Scientist: The target is a DUF5615 domain-containing protein from the Patescibacteria group: MKRCKLLLDENLPPRTKFTRLNNRFNIKHIVHDYHKSGISDREIFKVAERQERIILTLNERDFIGNSRRKSGLIGLSPNLSTEDIDKKVTSILTKHKKCYLIGKFIHVGKNNL

The starting minibinder is: MTKKELLKFFEDYYDGGEMIDGWALLDALEKVEKKVPKSQKPVVRRLRRIIKSGISGEEAVKLLEKELSKLDKKSIKILGKILEETKKKEQ

A model of the two together, with the target as the first chain:
Amino acid sequence: MKRCKLLLDENLPPRTKFTRLNNRFNIKHIVHDYHKSGISDREIFKVAERQERIILTLNERDFIGNSRRKSGLIGLSPNLSTEDIDKKVTSILTKHKKCYLIGKFIHVGKNNL
Amino acid sequence: MTKKELLKFFEDYYDGGEMIDGWALLDALEKVEKKVPKSQKPVVRRLRRIIKSGISGEEAVKLLEKELSKLDKKSIKILGKILEETKKKEQ
Repeated sequence: MKRCKLLLDENLPPRTKFTRLNNRFNIKHIVHDYHKSGISDREIFKVAERQERIILTLNERDFIGNSRRKSGLIGLSPNLSTEDIDKKVTSILTKHKKCYLIGKFIHVGKNNL
Repeated sequence: MTKKELLKFFEDYYDGGEMIDGWALLDALEKVEKKVPKSQKPVVRRLRRIIKSGISGEEAVKLLEKELSKLDKKSIKILGKILEETKKKEQ
């Protein structure tokens, strides 16, 4: 199993704003990279499952009720800056060479270190 | 687990996602609801609803503390046991 791959949700900045993540991990943005704006949460899950990507989102509520639990989900506290997200998620993903987050749901907040 | 320890558990969930998987936490709370006395089931349902709501961890912890204070001693023990078992499965 490879390192984690991410799928950034519509409400996040483009992948180039996440310098650490973009340099170390395979990340794609649902709108800016896949050009799929306005699609349903179910369709986002299908993309994530097919691509073996962990969904990164500011709106975990939208995904909890519709999850088949086959994709990983990282729910972000709305108070995190882009820099905080970049640092904290990079730290989480580098803990293991092999992605351990497929099928998991974790929350990332201010004190994730 | 004591009430204080349970609150710490929830604080850690919001601060450090690796302590417990959120899907496992939601499933654990369903188990707790089935095992607590009938009068306590609404409190457990509200705990689960808070976790599902997607509100900020700061807001969630305040609401969780309030609901935890409504649980009787028996229900606190049931909750603590099931959460410990769930955490153990997560390694």

Where do they meet?

Colleague: Binder Tyr14, Gly17 and Gly22 form backbone hydrogen bonds with target Gly109, His107 and Phe105, along a strand and adjoining loop. Binder Trp23 lies against a patch including target Ile64, Leu73 and Phe105. Every structure and binding outcome here is a computational prediction, not a measurement.

Scientist: The baseline is our best design so far. Binder Lys52 touches target Ile64, while Thr86 has no steady partner. Would K52R with T86V change binding?

Colleague: Yes, predicted binding is stronger, making this the baseline. Arg52 still touches Ile64, Val86 stays uninvolved, and binder Asp15 and Met19 gain packing on target Asn112 and Ile106. Neither substitution can take sole credit.

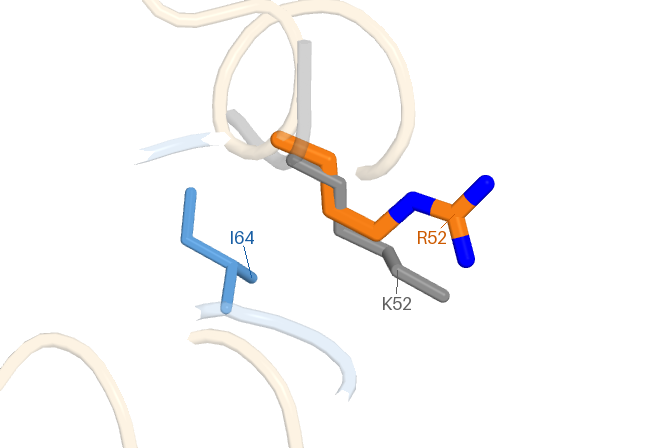
K52R beside target Ile64, with the old side chain gray, the new orange and target residues blue. These views use one predicted model apiece and draw its polar contacts as dashes; the text counts only contacts that most of the models share.

Scientist: Binder Tyr14 rests on target His107, and Asp21 contacts target Lys104 and Phe105. Up, down or flat with Y14R and D21E?

Colleague: Down, in the prediction. Glu21 keeps its contacts, but Arg14 only grazes His107, suggesting that aromatic packing is missed.

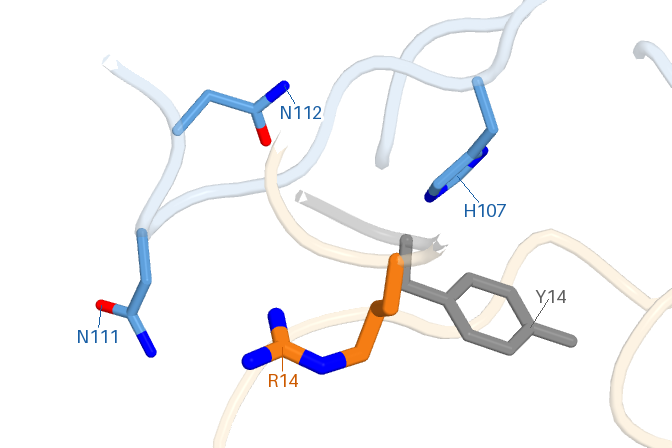
Y14R near target His107, Asn111 and Asn112.

Scientist: Binder Asp27 forms a salt bridge with target Arg69, and Leu7 has no steady contact. What is your estimate for L7E with D27S?

Colleague: They are expected to impair binding. Ser27 loses the bridge, a plausible cause, though Glu7, also without a target contact, might disturb its own helix.

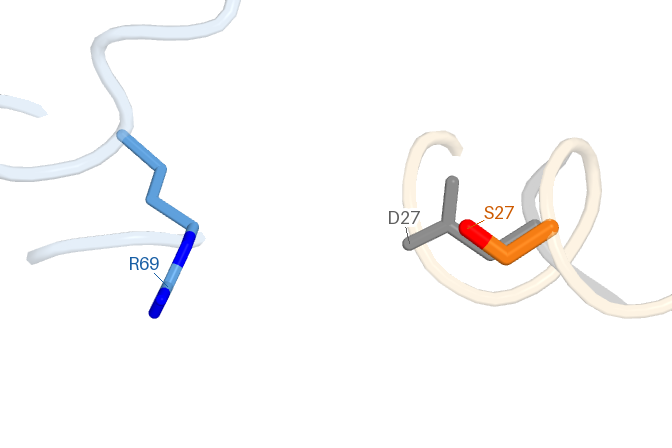
D27S beside target Arg69.

Scientist: Do G22E and D27N, at the backbone bond to target Phe105 and that same bridge, improve binding?

Colleague: No, predicted binding is far worse, with no reliable placement. Glutamate may crowd the close backbone approach, and asparagine lacks the bridge's charge.

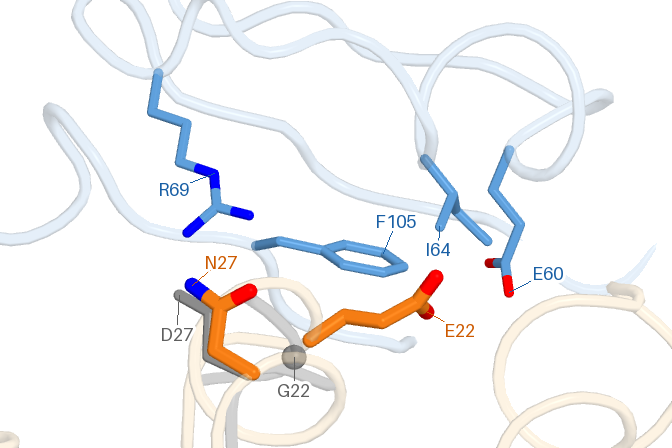
G22E and D27N overlaid on the baseline pose, near target Ile64, Arg69 and Phe105.

Scientist: Binder loop residue Ile20 only brushes target Phe105 and Ile106. Is binding better with I20M?

Colleague: No, it is modelled as worse. Met20 is equally peripheral, but binder Asp15, Met19 and Trp23 lose some packing, so isoleucine may help shape the loop.

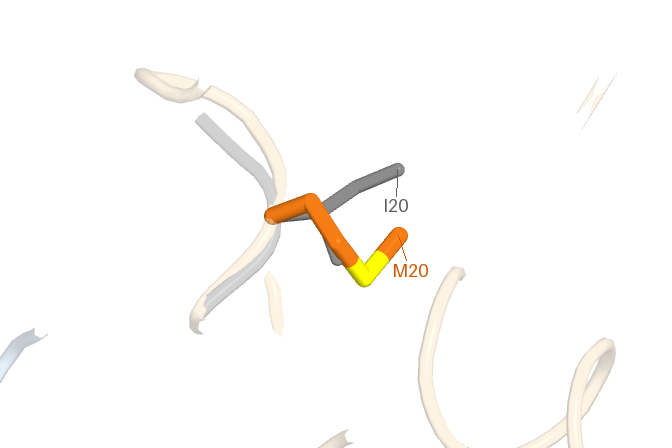
I20M, with no target residue close enough to draw.

Scientist: Binder Asp21 hydrogen-bonds to target Phe105's backbone, and Arg52 meets target Ile64. Would D21I with R52L bind differently?

Colleague: Yes, far more weakly by prediction, without a credible docked arrangement. Isoleucine's side chain cannot hydrogen-bond, which may matter, but Leu52 could contribute too.

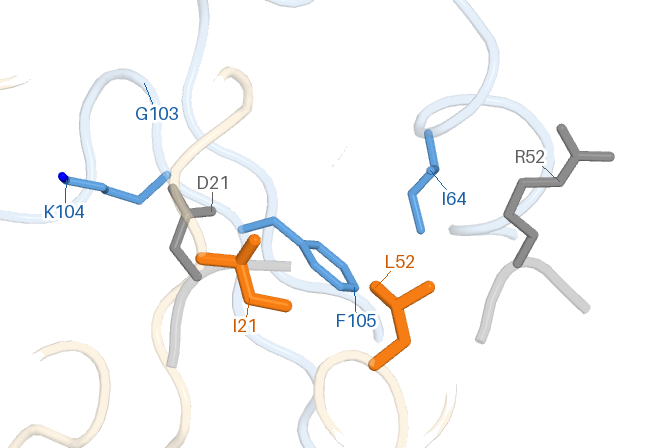
D21I and R52L with target Ile64, Lys104 and Phe105.

Scientist: Binder loop residue Met19 lies against target Ile92, Tyr100 and Ile106. Does M19G send binding up, down or flat?

Colleague: Up, as computed, and this mutant becomes the baseline. Gly19 hardly reaches Ile106, but binder Gly17's backbone gains a hydrogen bond to target Lys95. Glycine's flexibility may let the loop settle better, outweighing the lost packing.

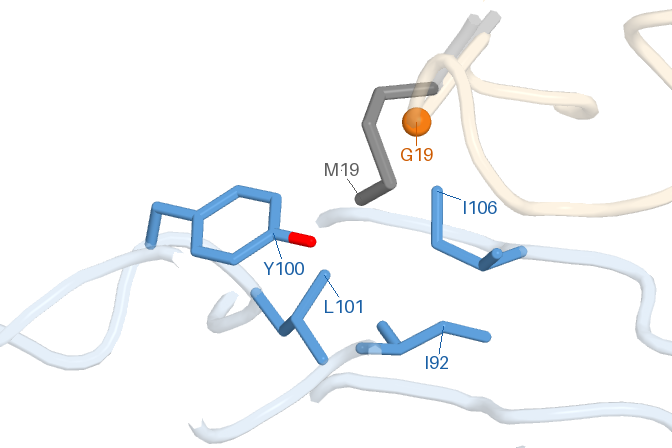
M19G near target Ile92, Tyr100 and Ile106.

Scientist: Binder Tyr14 contacts target His107 and Gly109, and Asp15 touches target Asn111. Should Y14Q with D15W improve, impair or maintain binding?

Colleague: They greatly impair predicted binding, leaving the placement uncertain. Losing one ring and adding a bulkier one next door may spoil the fit of helix 1.

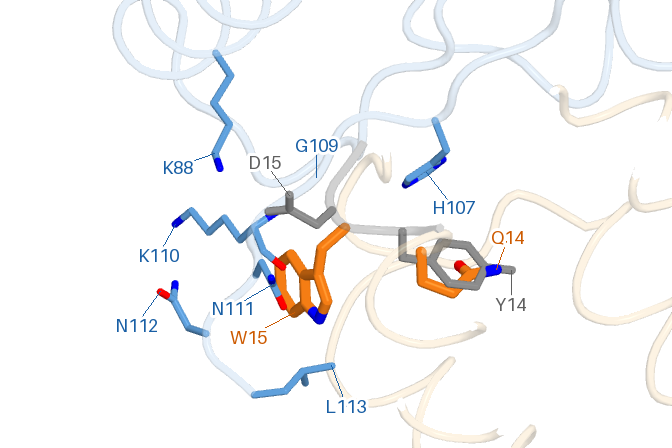
Y14Q and D15W overlaid on the baseline pose, near target Lys88, His107, Gly109 and Asn111.

Scientist: Binder Gly16 now pairs backbones with target His107, while Ile20 skims target Phe105 and Ile106. Do G16R and I20D help?

Colleague: No, computed binding is much worse, and no convincing complex emerges. The loop may tolerate neither bulk at 16 nor charge at 20.

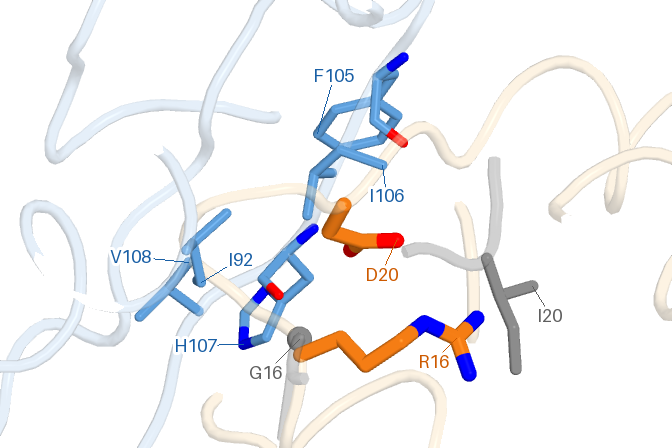
G16R and I20D overlaid on the baseline pose, near target Ile92, Phe105, Ile106 and His107.

Scientist: Binder Trp23 covers the target's Leu73 and Phe105 patch and bonds to its Ile64 backbone. Is binding better with W23Y plus G16E, at that His107 pairing?

Colleague: No, it is predicted to be far worse. Tyr23 bonds to target Ser67 but leaves Leu73, and Glu16 trades the backbone pairing for target Ile92 packing and a Lys88 salt bridge. The new contacts apparently cannot compensate.

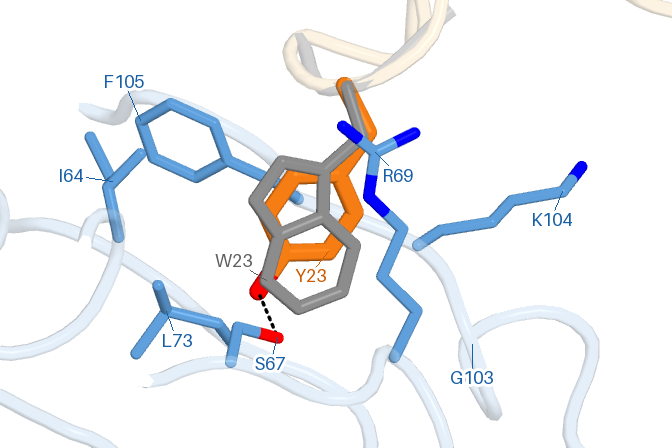
W23Y among target Ile64, Ser67, Arg69, Leu73 and Phe105.

Scientist: Binder Tyr13, in helix 1, leans on target His107. Would Y13A make a difference?

Colleague: Yes, modelled binding is far weaker, with no dependable placement. This lone substitution suggests the ring is important, whether for packing against His107 or supporting the binder's shape.

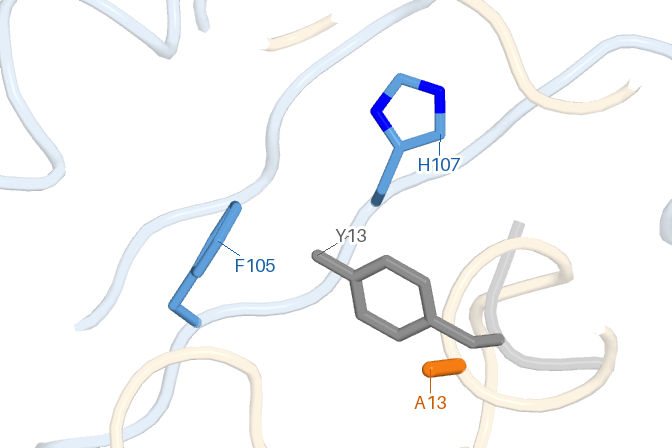
Y13A near target Phe105 and His107.

Scientist: Back at Trp23 and its target patch, is W23H alone up, down or flat?

Colleague: Down, by prediction. His23 bonds to target Ser67 but loses Leu73, Arg69 and the Ile64 backbone, and binder Asp27's bridge disappears. A smaller ring probably cannot span the patch.

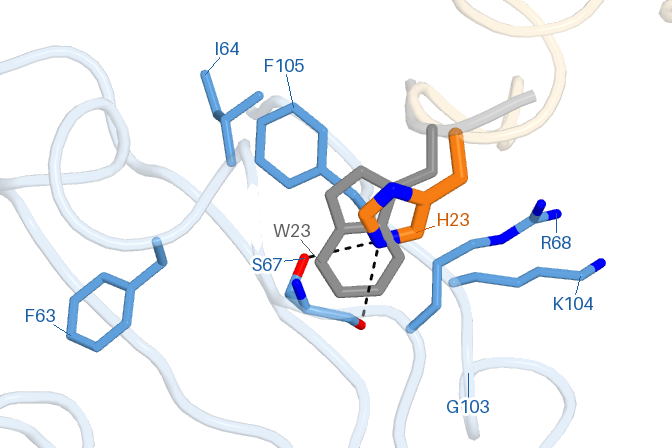
W23H among target Ile64, Ser67, Arg68, Lys104 and Phe105.

Scientist: Binder Glu11 touches target Leu113, while Gly57, in helix 4, has no steady partner. What do you expect from E11A with G57S?

Colleague: Predicted binding improves, and both join the baseline. Ala11 keeps Leu113, Ser57 hydrogen-bonds to target His107, and binder Glu58 reaches target Asn112. The added bond or a less polar neighbour for leucine could explain it.

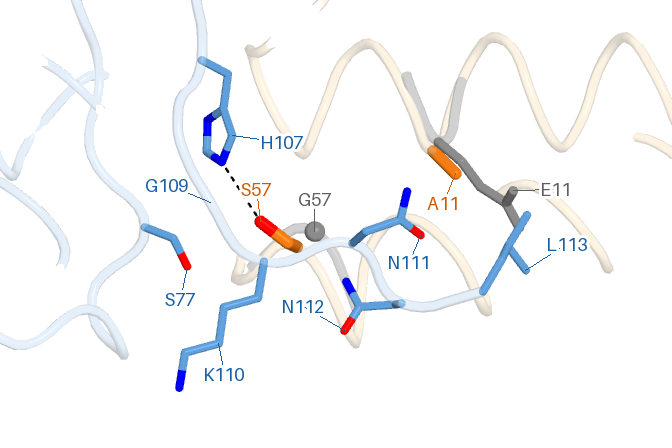
E11A and G57S near target Ser77, His107, Asn112 and Leu113.

Scientist: Binder loop residue Glu18 now scarcely reaches target Lys95. Does E18D improve binding?

Colleague: No, it is computed to worsen it. Asp18 is similarly marginal, but binder Asp15 loses its salt bridge to target Lys88 and backbone bond to Gly109, suggesting a shifted loop.

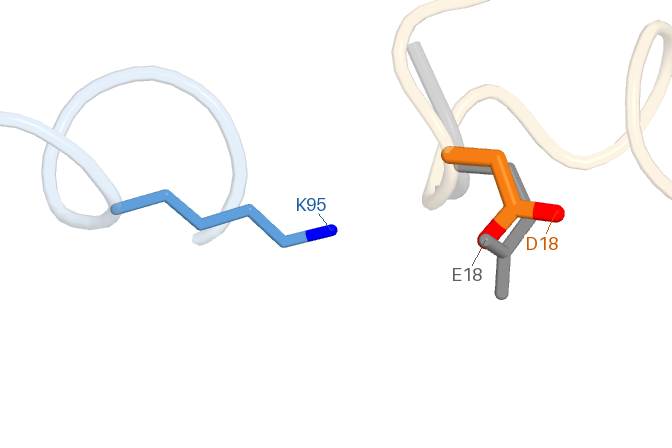
E18D beside target Lys95.

Scientist: In the baseline, Asp15 has those bonds and binder Leu7 touches target Leu113. Is binding better with L7I and D15E?

Colleague: No, far worse in the model. Glu15 exchanges those bonds for a backbone hydrogen bond to target Asn112, while binder Ile7 and Ala11 lose Leu113. Length and branching seem to matter even when charge is conserved.

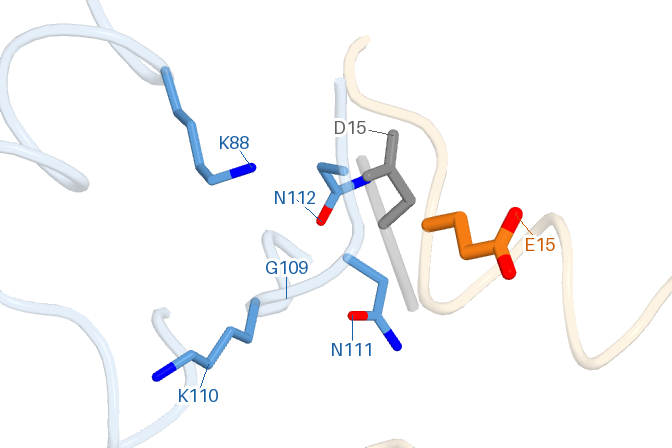
D15E near target Lys88, Gly109 and Asn112.

Scientist: Binder Tyr14 contacts target His107 and Gly109, and Leu26 meets target Ile64. Would Y14R with L26V alter binding?

Colleague: Yes, predicted binding is much weaker, with no trustworthy arrangement. Every mutant replacing Tyr14 suffers, which implicates its ring, though none isolates it.

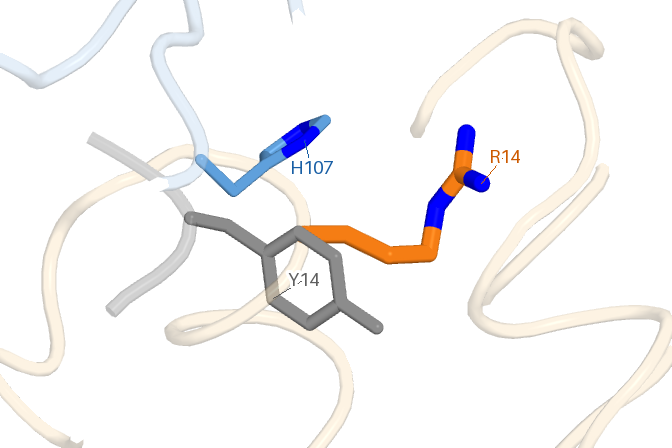
Y14R beside target His107.

Scientist: Binder Glu18 grazes target Lys95, and Glu90, near the C-terminus, forms a salt bridge with target Lys104. Up, down or flat for E18P with E90A?

Colleague: Up, as predicted, so both enter the baseline. Pro18 still only grazes Lys95, and the bridge is gone, as is binder Leu26's packing. The contacts don't explain the gain, though proline might steady the loop.

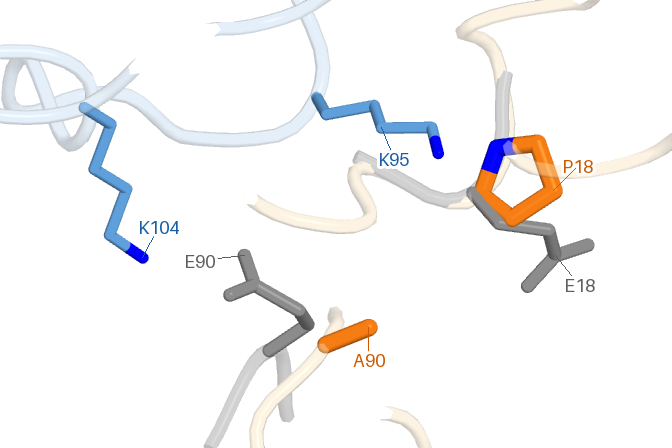
E18P and E90A with target Lys95 and Lys104.

Scientist: Binder Asp27 pairs with target Arg69, and loop residue Ser56 touches target Pro78. How do you rate D27Q with S56Y?

Colleague: They are expected to impair binding. Tyr56 keeps Pro78, but neutral Gln27 hardly meets Arg69, again suggesting that the charge matters.

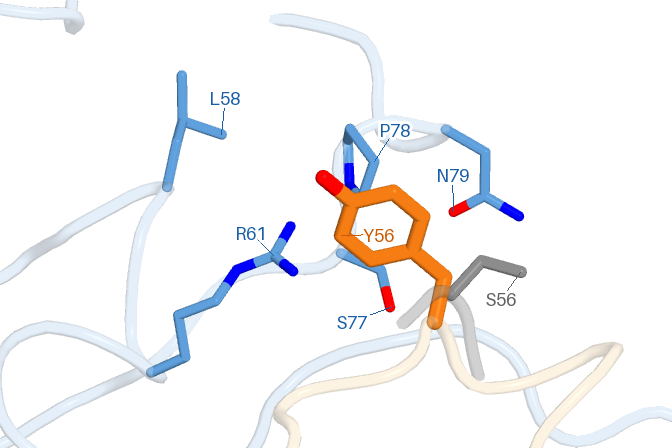
S56Y near target Arg61, Ser77, Pro78 and Asn79.

Scientist: Which design comes out best?

Colleague: The one carrying E11A, E18P, M19G, K52R, G57S, T86V and E90A. Its interface is confidently modelled, and it is predicted to bind far better than the start: MTKKELLKFFADYYDGGPGIDGWALLDALEKVEKKVPKSQKPVVRRLRRIIRSGISSEEAVKLLEKELSKLDKKSIKILGKILEEVKKKAQ

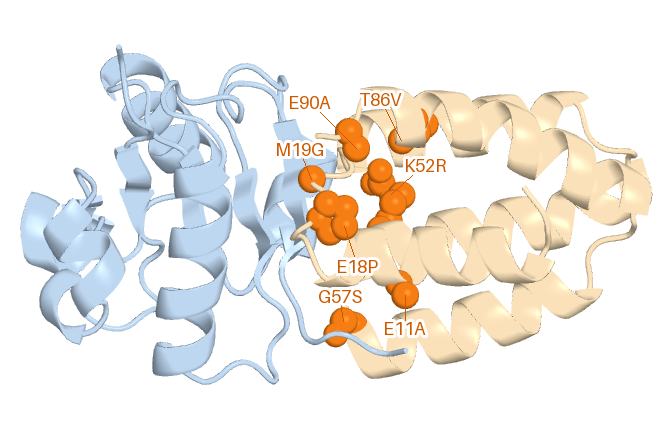
The final complex, with the target pale blue, the binder pale orange and side chains differing from the start as orange spheres.

Scientist: So what does this target want?

Colleague: The predictions favor backbone pairing with target Phe105, His107 and Gly109, with glycine at binder positions 16 and 22. They favor binder Tyr13 and Tyr14 against His107, and a large Trp23 across the target's Leu73 patch. Aspartates suit binder positions 15, 21 and 27, facing target Lys88, the Phe105 backbone and Arg69. The binder loop does best with Pro18, Gly19 and Ile20, while small Ala11 and Ser57 suit the target's C-terminal tail.

They argue against shrinking the aromatics, enlarging the pairing glycines, lengthening Asp15 or neutralizing Asp27. Much of that evidence comes from paired substitutions, so the firmest lessons are to keep binder Tyr13, Ile20 and Trp23, prefer glycine to methionine at 19, and avoid aspartate at 18.